User: The target is a carbohydrate-binding protein from Bacteroidota.

Target sequence: MSGVQTENCSEGGLNVGWIDAGDWMAYNSINFPASGTYRIEYRVASISGATLSSDLNSGSIQLGQVTIPATGGWQNWTTVSQTVTINAGTYNFGIYAVTGGWNINWFKIYQ

Starting binder: DLIYSIKFQYVEKVSDKTVYVSASVEKSDGSKYSDSGIAEIDENNIVTFYIKEDGEVIQEIEFPYKQ

Backbone model:
């Protein structure tokens, strides 16, 4: 069954869960102020491990896959990251479930 | 430097075709925005939620909703 939902997060607020392969989330019009290297951090949990990918502009620019380790519990949070080179500009940022079986609390982008 | 972060605070189905969404975002200039409201689940089962400030869209978020 496609789609995502939220639940109470042990770190506060809500986390996104019920993520199956092929699910996604889009965050439109994120500004990347300078060309260069960015670090994207994802606060995630997965009983058995999983893989996500990220992209810009609905897949026009692929940012790559990120492995989520088996953390042993749906609320056993860890931070995974990727380092990517992005030209300055405003893009629609997407997160895609290469596999299901994970939860995400938040993501953060740093330069 | 942090250039973007986002966190859902609340998402709850209100009817067969609507959800209540609350989210917060921080942008590269350090500005923080939050909003909550009713969003529609469209014919493709996709929710589009807008964080607004003074009537202006600050952030648009899209996701498929799991029934």
């Amino acid at each position: 069954m496609s789609g995502v939902q939220t639940e109470n997060c042990s770190e506060g607020g809500l986390n996104v869960g019920w993520i199956d392969a092929g699910d996604w989330m889009a965050y439109n019009s994120i500004n990347f102020p300078a060309s260069g290297t960015y670090r994207i951090e994802y606060r995630v949990a997965s009983i058995s491990g999983a893989t996500l990918s990220s992209d810009l502009n609905s897949g026009s620019i692929q940012l790559g896959q990120v492995t989520i380790p088996a953390t042993g519990g749906w609320q056993n949070w860890t931070t995974v990251s990727q380092t990517v080179t992005i030209n300055a500009g405003t893009y629609n940022f997407g997160i895609y479930a290469v596999t299901g079986g994970w939860n995400i609390n938040w993501f953060k982008i740093y330069q | 430097d942090l250039i973007y972060s986002i966190k859902f605070q609340y998402v709850e189905k209100v009817s067969d075709k609507t959800v209540y969404v609350s989210a917060s975002v921080e942008k590269s200039d350090g500005s923080k925005y939050s909003d909550s409201g009713i969003a529609e689940i469209d014919e493709n089962n996709i929710v589009t939620f807008y964080i607004k400030e003074d009537g202006e869209v600050i952030q648009e978020i899209e996701f498929p909703y799991k029934q």

Model: Every structure and every effect on binding described here is computed, not measured.

User: What about aspartate in place of Ser5 with valine in place of Glu62? Ser5 touches the target's Lys108, while Glu62 lies against its Trp24 and pairs backbones with its Ala26.

Model: The pair is predicted to be harmless. Asp5 forms a salt bridge with Lys108 and Val62 keeps the old contacts, but with no net gain, the starting design remains the reference.

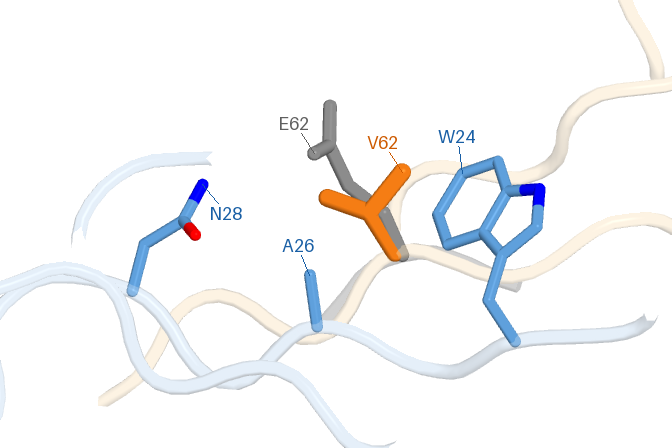
Valine in place of Glu62 near target Trp24, Ala26 and Asn28, with the old side chain gray, the new one orange and target residues blue. Throughout, dashed lines are the polar contacts of just the one model drawn; only those that persist from model to model count as bonds in the text.

User: And serine in place of Lys7, which hydrogen-bonds to the target's Asn105 and its backbone at Gly12 and Leu14?

Model: This is predicted to be tolerated, leaving the reference unchanged. Serine only grazes the target's Asn105 and Trp106, so those bonds seem dispensable.

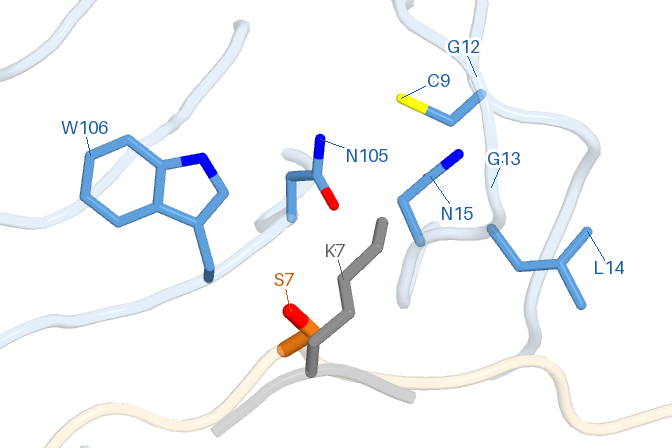
Serine in place of Lys7, with target Gly12, Leu14 and Asn105.

User: What of leucine in place of Tyr4 with glutamine in place of Glu60? Tyr4 rests on the target's Ile30, Phe107 and Ile109, and Glu60 hydrogen-bonds to its Asn28.

Model: Together they are predicted to be harmless, though not adopted. Leucine still covers Ile30 and Phe107, and glutamine keeps the bonds to Asn28, probably preserving what matters.

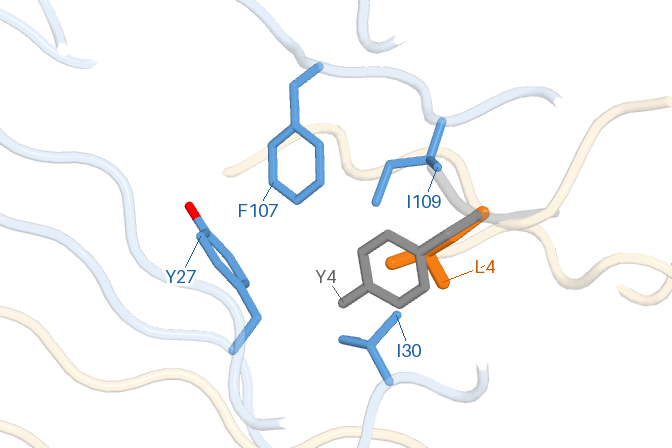
Leucine in place of Tyr4, with target Ile30, Phe107 and Ile109.

User: Glutamate in place of Gln59, which bonds to the backbone of the target's Asn28?

Model: That is predicted to be harmful. The bond persists, so contacts don't explain it, though the added charge may be unwelcome.

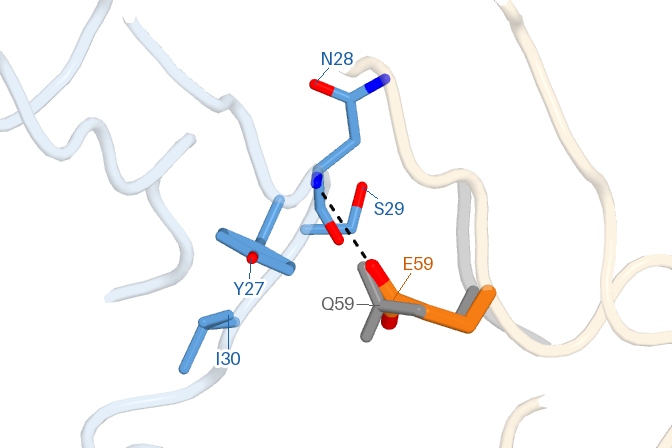
Glutamate in place of Gln59, with target Tyr27, Asn28 and Ser29.

User: What about glutamine in place of Glu62, the residue against the target's Trp24 and Ala26?

Model: This replacement is predicted to be helpful, and the mutant becomes the reference. Its contacts are unchanged. A neutral amide may suit the spot, but valine also removed the charge, without a gain when paired with Asp5.

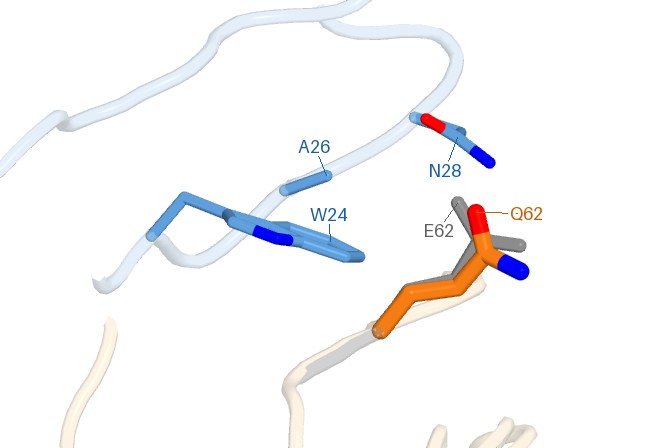
Glutamine in place of Glu62, with target Trp24, Ala26 and Asn28.

User: Arginine in place of Pro64? The proline sits against the target's Gly3 and Trp24 and makes a backbone bond to its Val4.

Model: It is predicted to be damaging. Arginine hardly reaches Trp24, and the binder's Tyr65 and Lys66 lose contacts with the target's N-terminus. Proline's rigid ring may hold this tail in position.

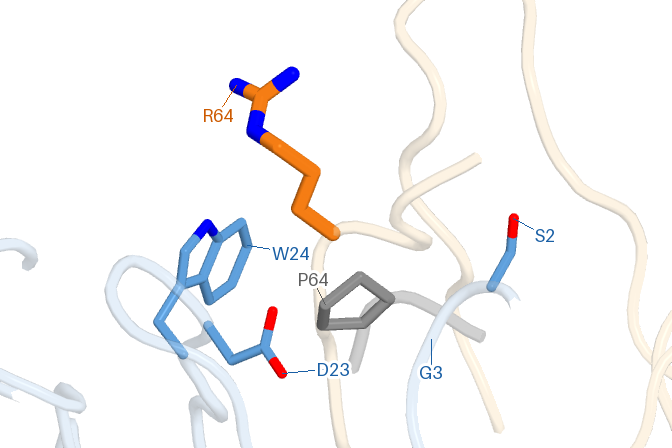
Arginine in place of Pro64, with target Gly3, Asp23 and Trp24.

User: How does tryptophan in place of Ile61 fare? Isoleucine leans on the target's Tyr27.

Model: This mutant is predicted to be severely damaging. Tryptophan still meets Tyr27, but the binder's Ser5 leaves the target's Lys108. The large ring may fit poorly between the proteins.

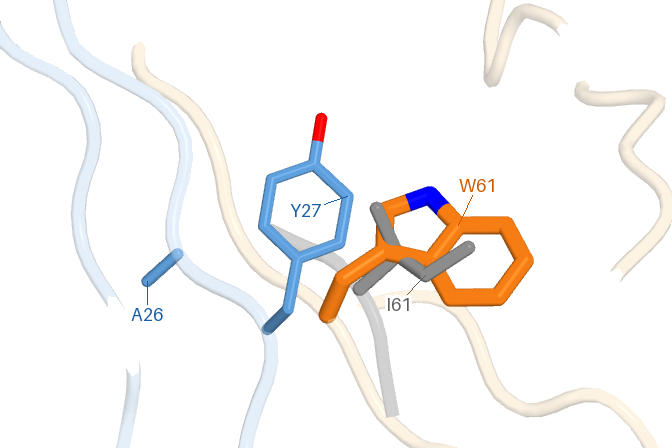
Tryptophan in place of Ile61, with target Ala26 and Tyr27.

User: Threonine in place of Lys66? Lysine contacts the target's Met1, Gly3, Val4, Gln5 and Trp18, and forms a salt bridge with its Asp20.

Model: The swap is predicted to be harmful. Threonine makes only a bond to the backbone of the target's Ser2, presumably lacking the reach and charge for the rest.

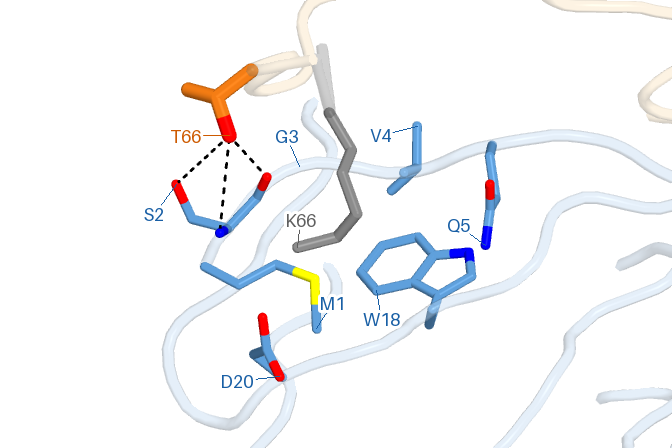
Threonine in place of Lys66, with target Ser2, Trp18 and Asp20.

User: Consider tryptophan in place of Tyr4, on the target's Ile30, Phe107 and Ile109, plus lysine in place of Pro64, on its Gly3 and Trp24.

Model: The combination is predicted to be damaging. Trp4 trades side-chain contact with Ile109 for the target's Tyr27, and Lys64 has just a backbone bond to Trp24. The tail loses contacts as it did with arginine, making proline's removal a plausible cause.

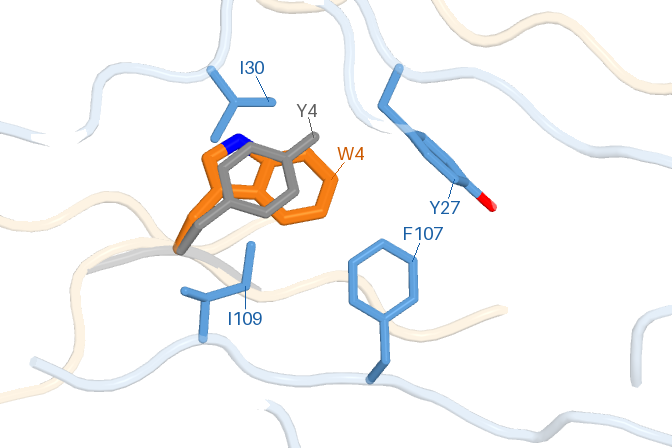
Tryptophan in place of Tyr4, with target Tyr27, Ile30 and Phe107.

User: And leucine in place of Ile46, which touches the target's Trp24, with lysine in place of Glu60, bonded to its Asn28?

Model: These are predicted to be harmful together. Leu46 stays on Trp24, while Lys60 keeps the backbone pairing with Asn28 but loses the side-chain bond. Either replacement could be responsible.

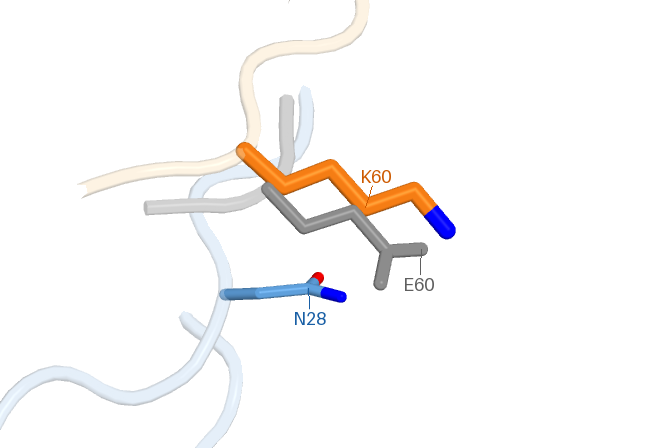
Lysine in place of Glu60, with target Asn28.

User: What about alanine in place of Pro64, next to the target's Gly3, Val4 and Trp24?

Model: Alanine is predicted to be damaging. It makes only a backbone bond to Trp24, and the binder shifts on the target. Since small and long side chains both do worse, the ring itself probably matters.

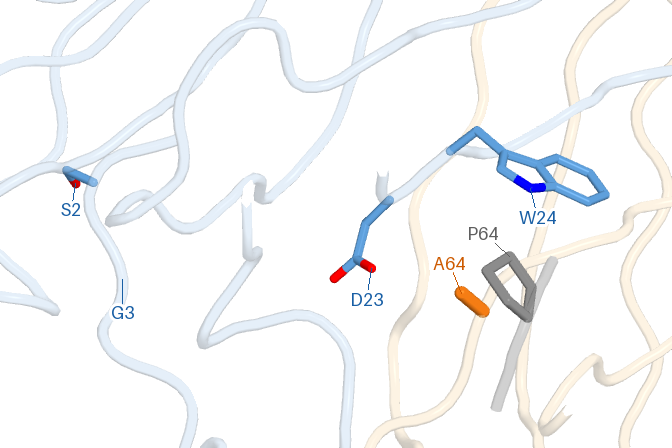
Alanine in place of Pro64, with target Gly3, Asp23 and Trp24.

User: Tyrosine in place of Leu2, which lies against the target's Lys108 and Tyr110?

Model: This is predicted to be harmful. Both contacts remain, but the binder's Asp1 loses its backbone bond to the target's Gln111. The ring may unsettle the strand's end.

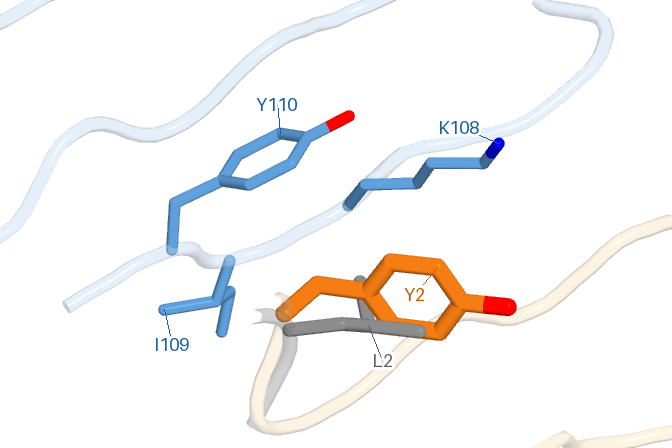
Tyrosine in place of Leu2, with target Lys108 and Tyr110.

User: What of lysine in place of that same Leu2, with phenylalanine in place of Tyr4, on the target's Ile30, Phe107 and Ile109?

Model: The double mutant is predicted to be damaging. Phe4 keeps tyrosine's contacts, whereas Lys2 puts a positive charge beside the target's Lys108. Repulsion is a likely contributor, though it isn't isolated.

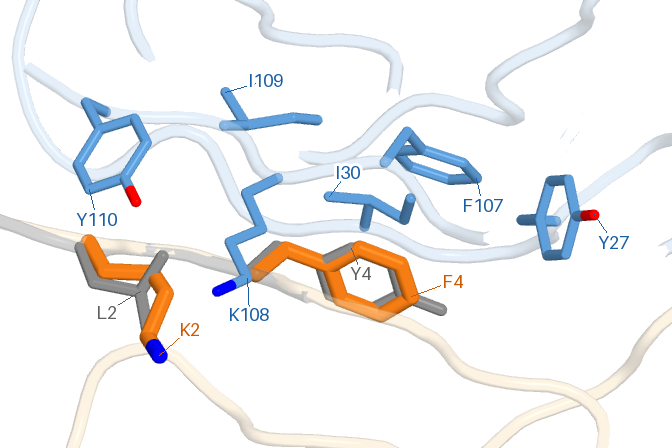
Phenylalanine in place of Tyr4 and lysine in place of Leu2, with target Phe107, Lys108 and Tyr110.

User: And tryptophan in place of Tyr4, on that same patch, with alanine in place of Ile61, on the target's Tyr27?

Model: This pairing is predicted to be very harmful. Both positions keep their partners, but alanine offers Tyr27 much less surface. Position 61 may need an intermediate size, although Trp4 could share the blame.

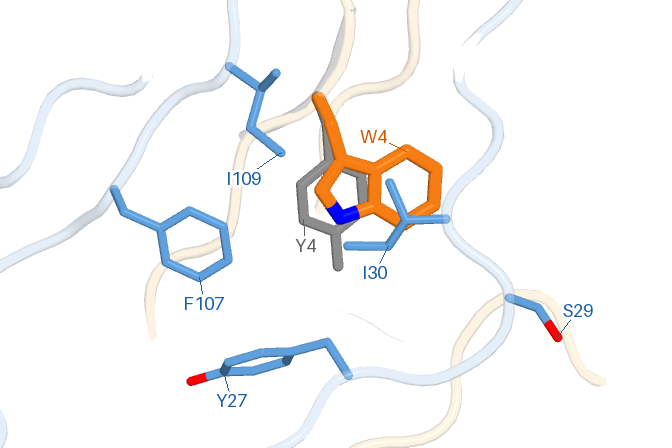
Tryptophan in place of Tyr4, with target Ile30, Phe107 and Ile109.

User: Aspartate in place of Tyr4, again on that patch, with glutamate in place of Tyr10, which rests on the target's Leu14?

Model: Together they are predicted to be damaging. Asp4 no longer packs against Phe107 or Ile109, and Glu10 only brushes the target's Asn15. Acids probably suit these nonpolar surfaces poorly.

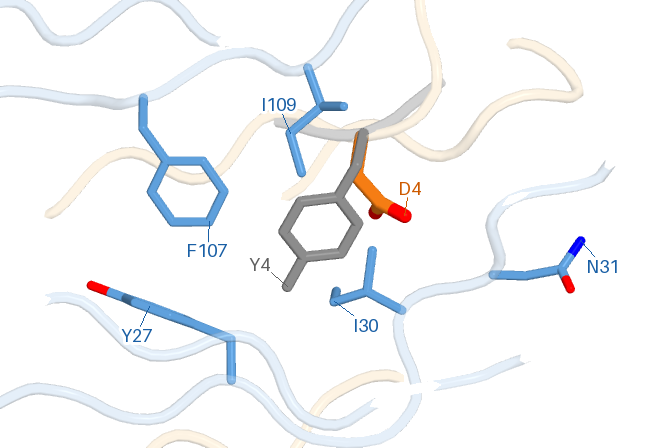
Aspartate in place of Tyr4, with target Ile30, Phe107 and Ile109.

User: Proline in place of Glu60, which bonds to the target's Asn28 through backbone and side chain?

Model: That is predicted to be harmful. A backbone bond survives, but the side-chain bond goes, as with lysine and unlike glutamine. That loss may matter, and proline also tends to strain strands.

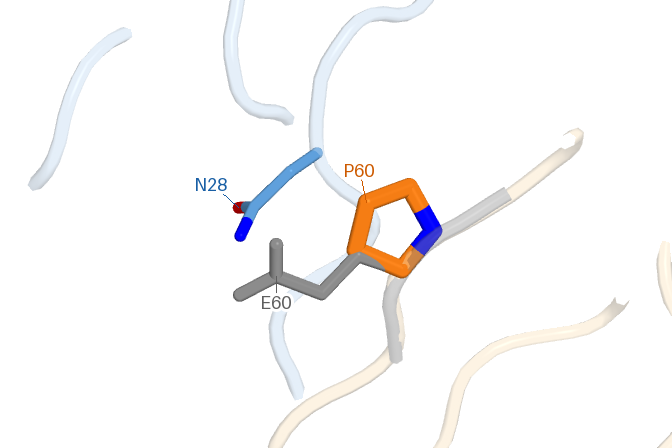
Proline in place of Glu60, with target Asn28.

User: What about isoleucine in place of Tyr10, on the target's Leu14?

Model: It is predicted to be advantageous, and this mutant becomes the reference. Ile10 scarcely contacts Leu14, but the binder's Lys7, Phe8 and Ser28 gain contacts with the target's Trp106, Tyr27 and Asn31 respectively, while some others lapse. The benefit may be indirect, as isoleucine favors strands.

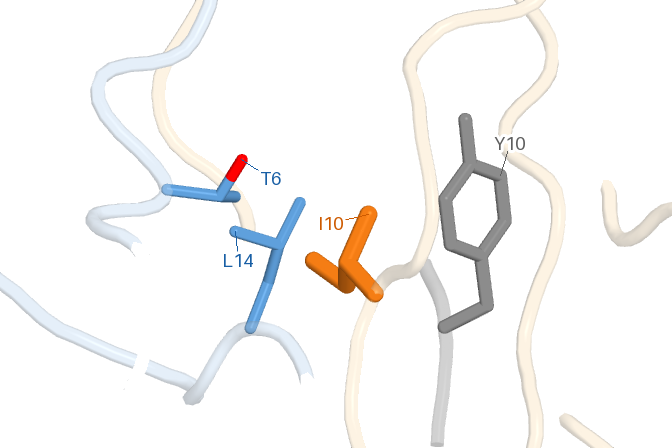
Isoleucine in place of Tyr10, with target Thr6 and Leu14.

User: And leucine in place of Phe8 with isoleucine in place of Val11? Phe8 lies against the target's Val16 and Tyr27, and Val11 grazes its Leu14.

Model: The pair is predicted to be helpful, and both are carried into the reference. Leu8 only skims the target's Asn15, Val16 and Asn105, Ile11 still grazes Leu14, and the binder's Ser5 touches the target's Lys108 again. These contacts neither explain the gain nor single out one replacement.

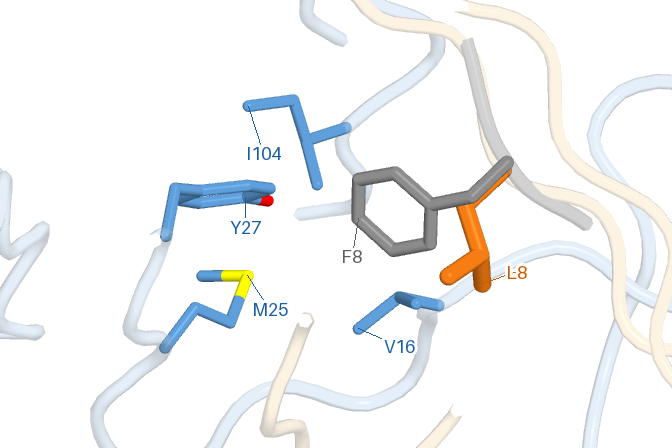
Leucine in place of Phe8, with target Val16, Met25 and Tyr27.

User: Tyrosine in place of Ile3? It nestles among the target's Phe32, Pro33, Tyr38 and Ile109.

Model: This is predicted to be highly damaging. Tyr3 exchanges Phe32 for the target's Tyr110, and the binder's Tyr4 comes off the target's Phe107. The ring seems too large for the pocket.

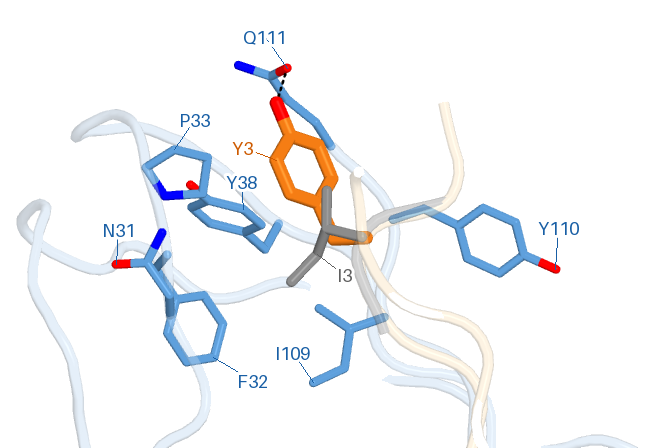
Tyrosine in place of Ile3, with target Phe32, Pro33, Tyr38 and Ile109.

User: Which design is best overall, and what does this target want?

Model: The best carries Leu8, Ile10, Ile11 and Gln62, and is predicted to bind far better than the start.

Its sequence: DLIYSIKLQIIEKVSDKTVYVSASVEKSDGSKYSDSGIAEIDENNIVTFYIKEDGEVIQEIQFPYKQ

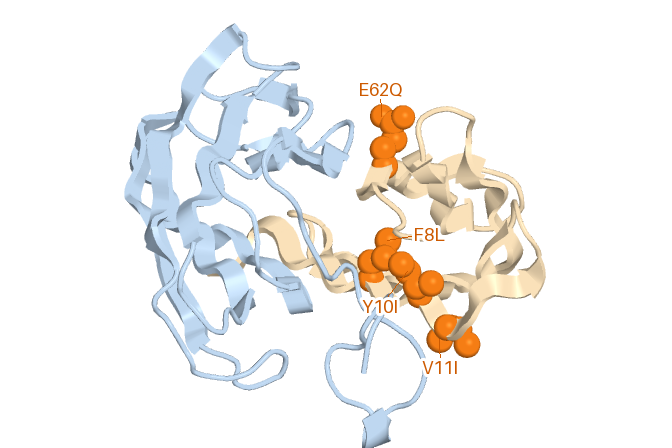
The final complex, with the target pale blue, the binder pale orange and side chains that differ from the start as orange spheres.

The predictions favor two binder strands paired with the target's backbone, one along its Phe107 to Gln111 and one along its Ala26 to Asn28. On the first, they favor leucine at 2, a compact isoleucine at 3 and a hydrophobic residue at 4, with aliphatic side chains at 8, 10 and 11 despite little direct contact. On the second, they favor glutamine at 59 and 62, glutamate or glutamine at 60, and isoleucine at 61 against the target's Tyr27. Beyond these, they favor proline at 64 and lysine at 66, reaching the target's Asp20 and Asp23.

They disfavor large rings at binder positions 2, 3 and 61, glutamate at 59, proline at 60 and any tested replacement of Pro64. Less certainly, they also disfavor alanine at 61, positive charge beside the target's Lys108 and acids on its nonpolar patches.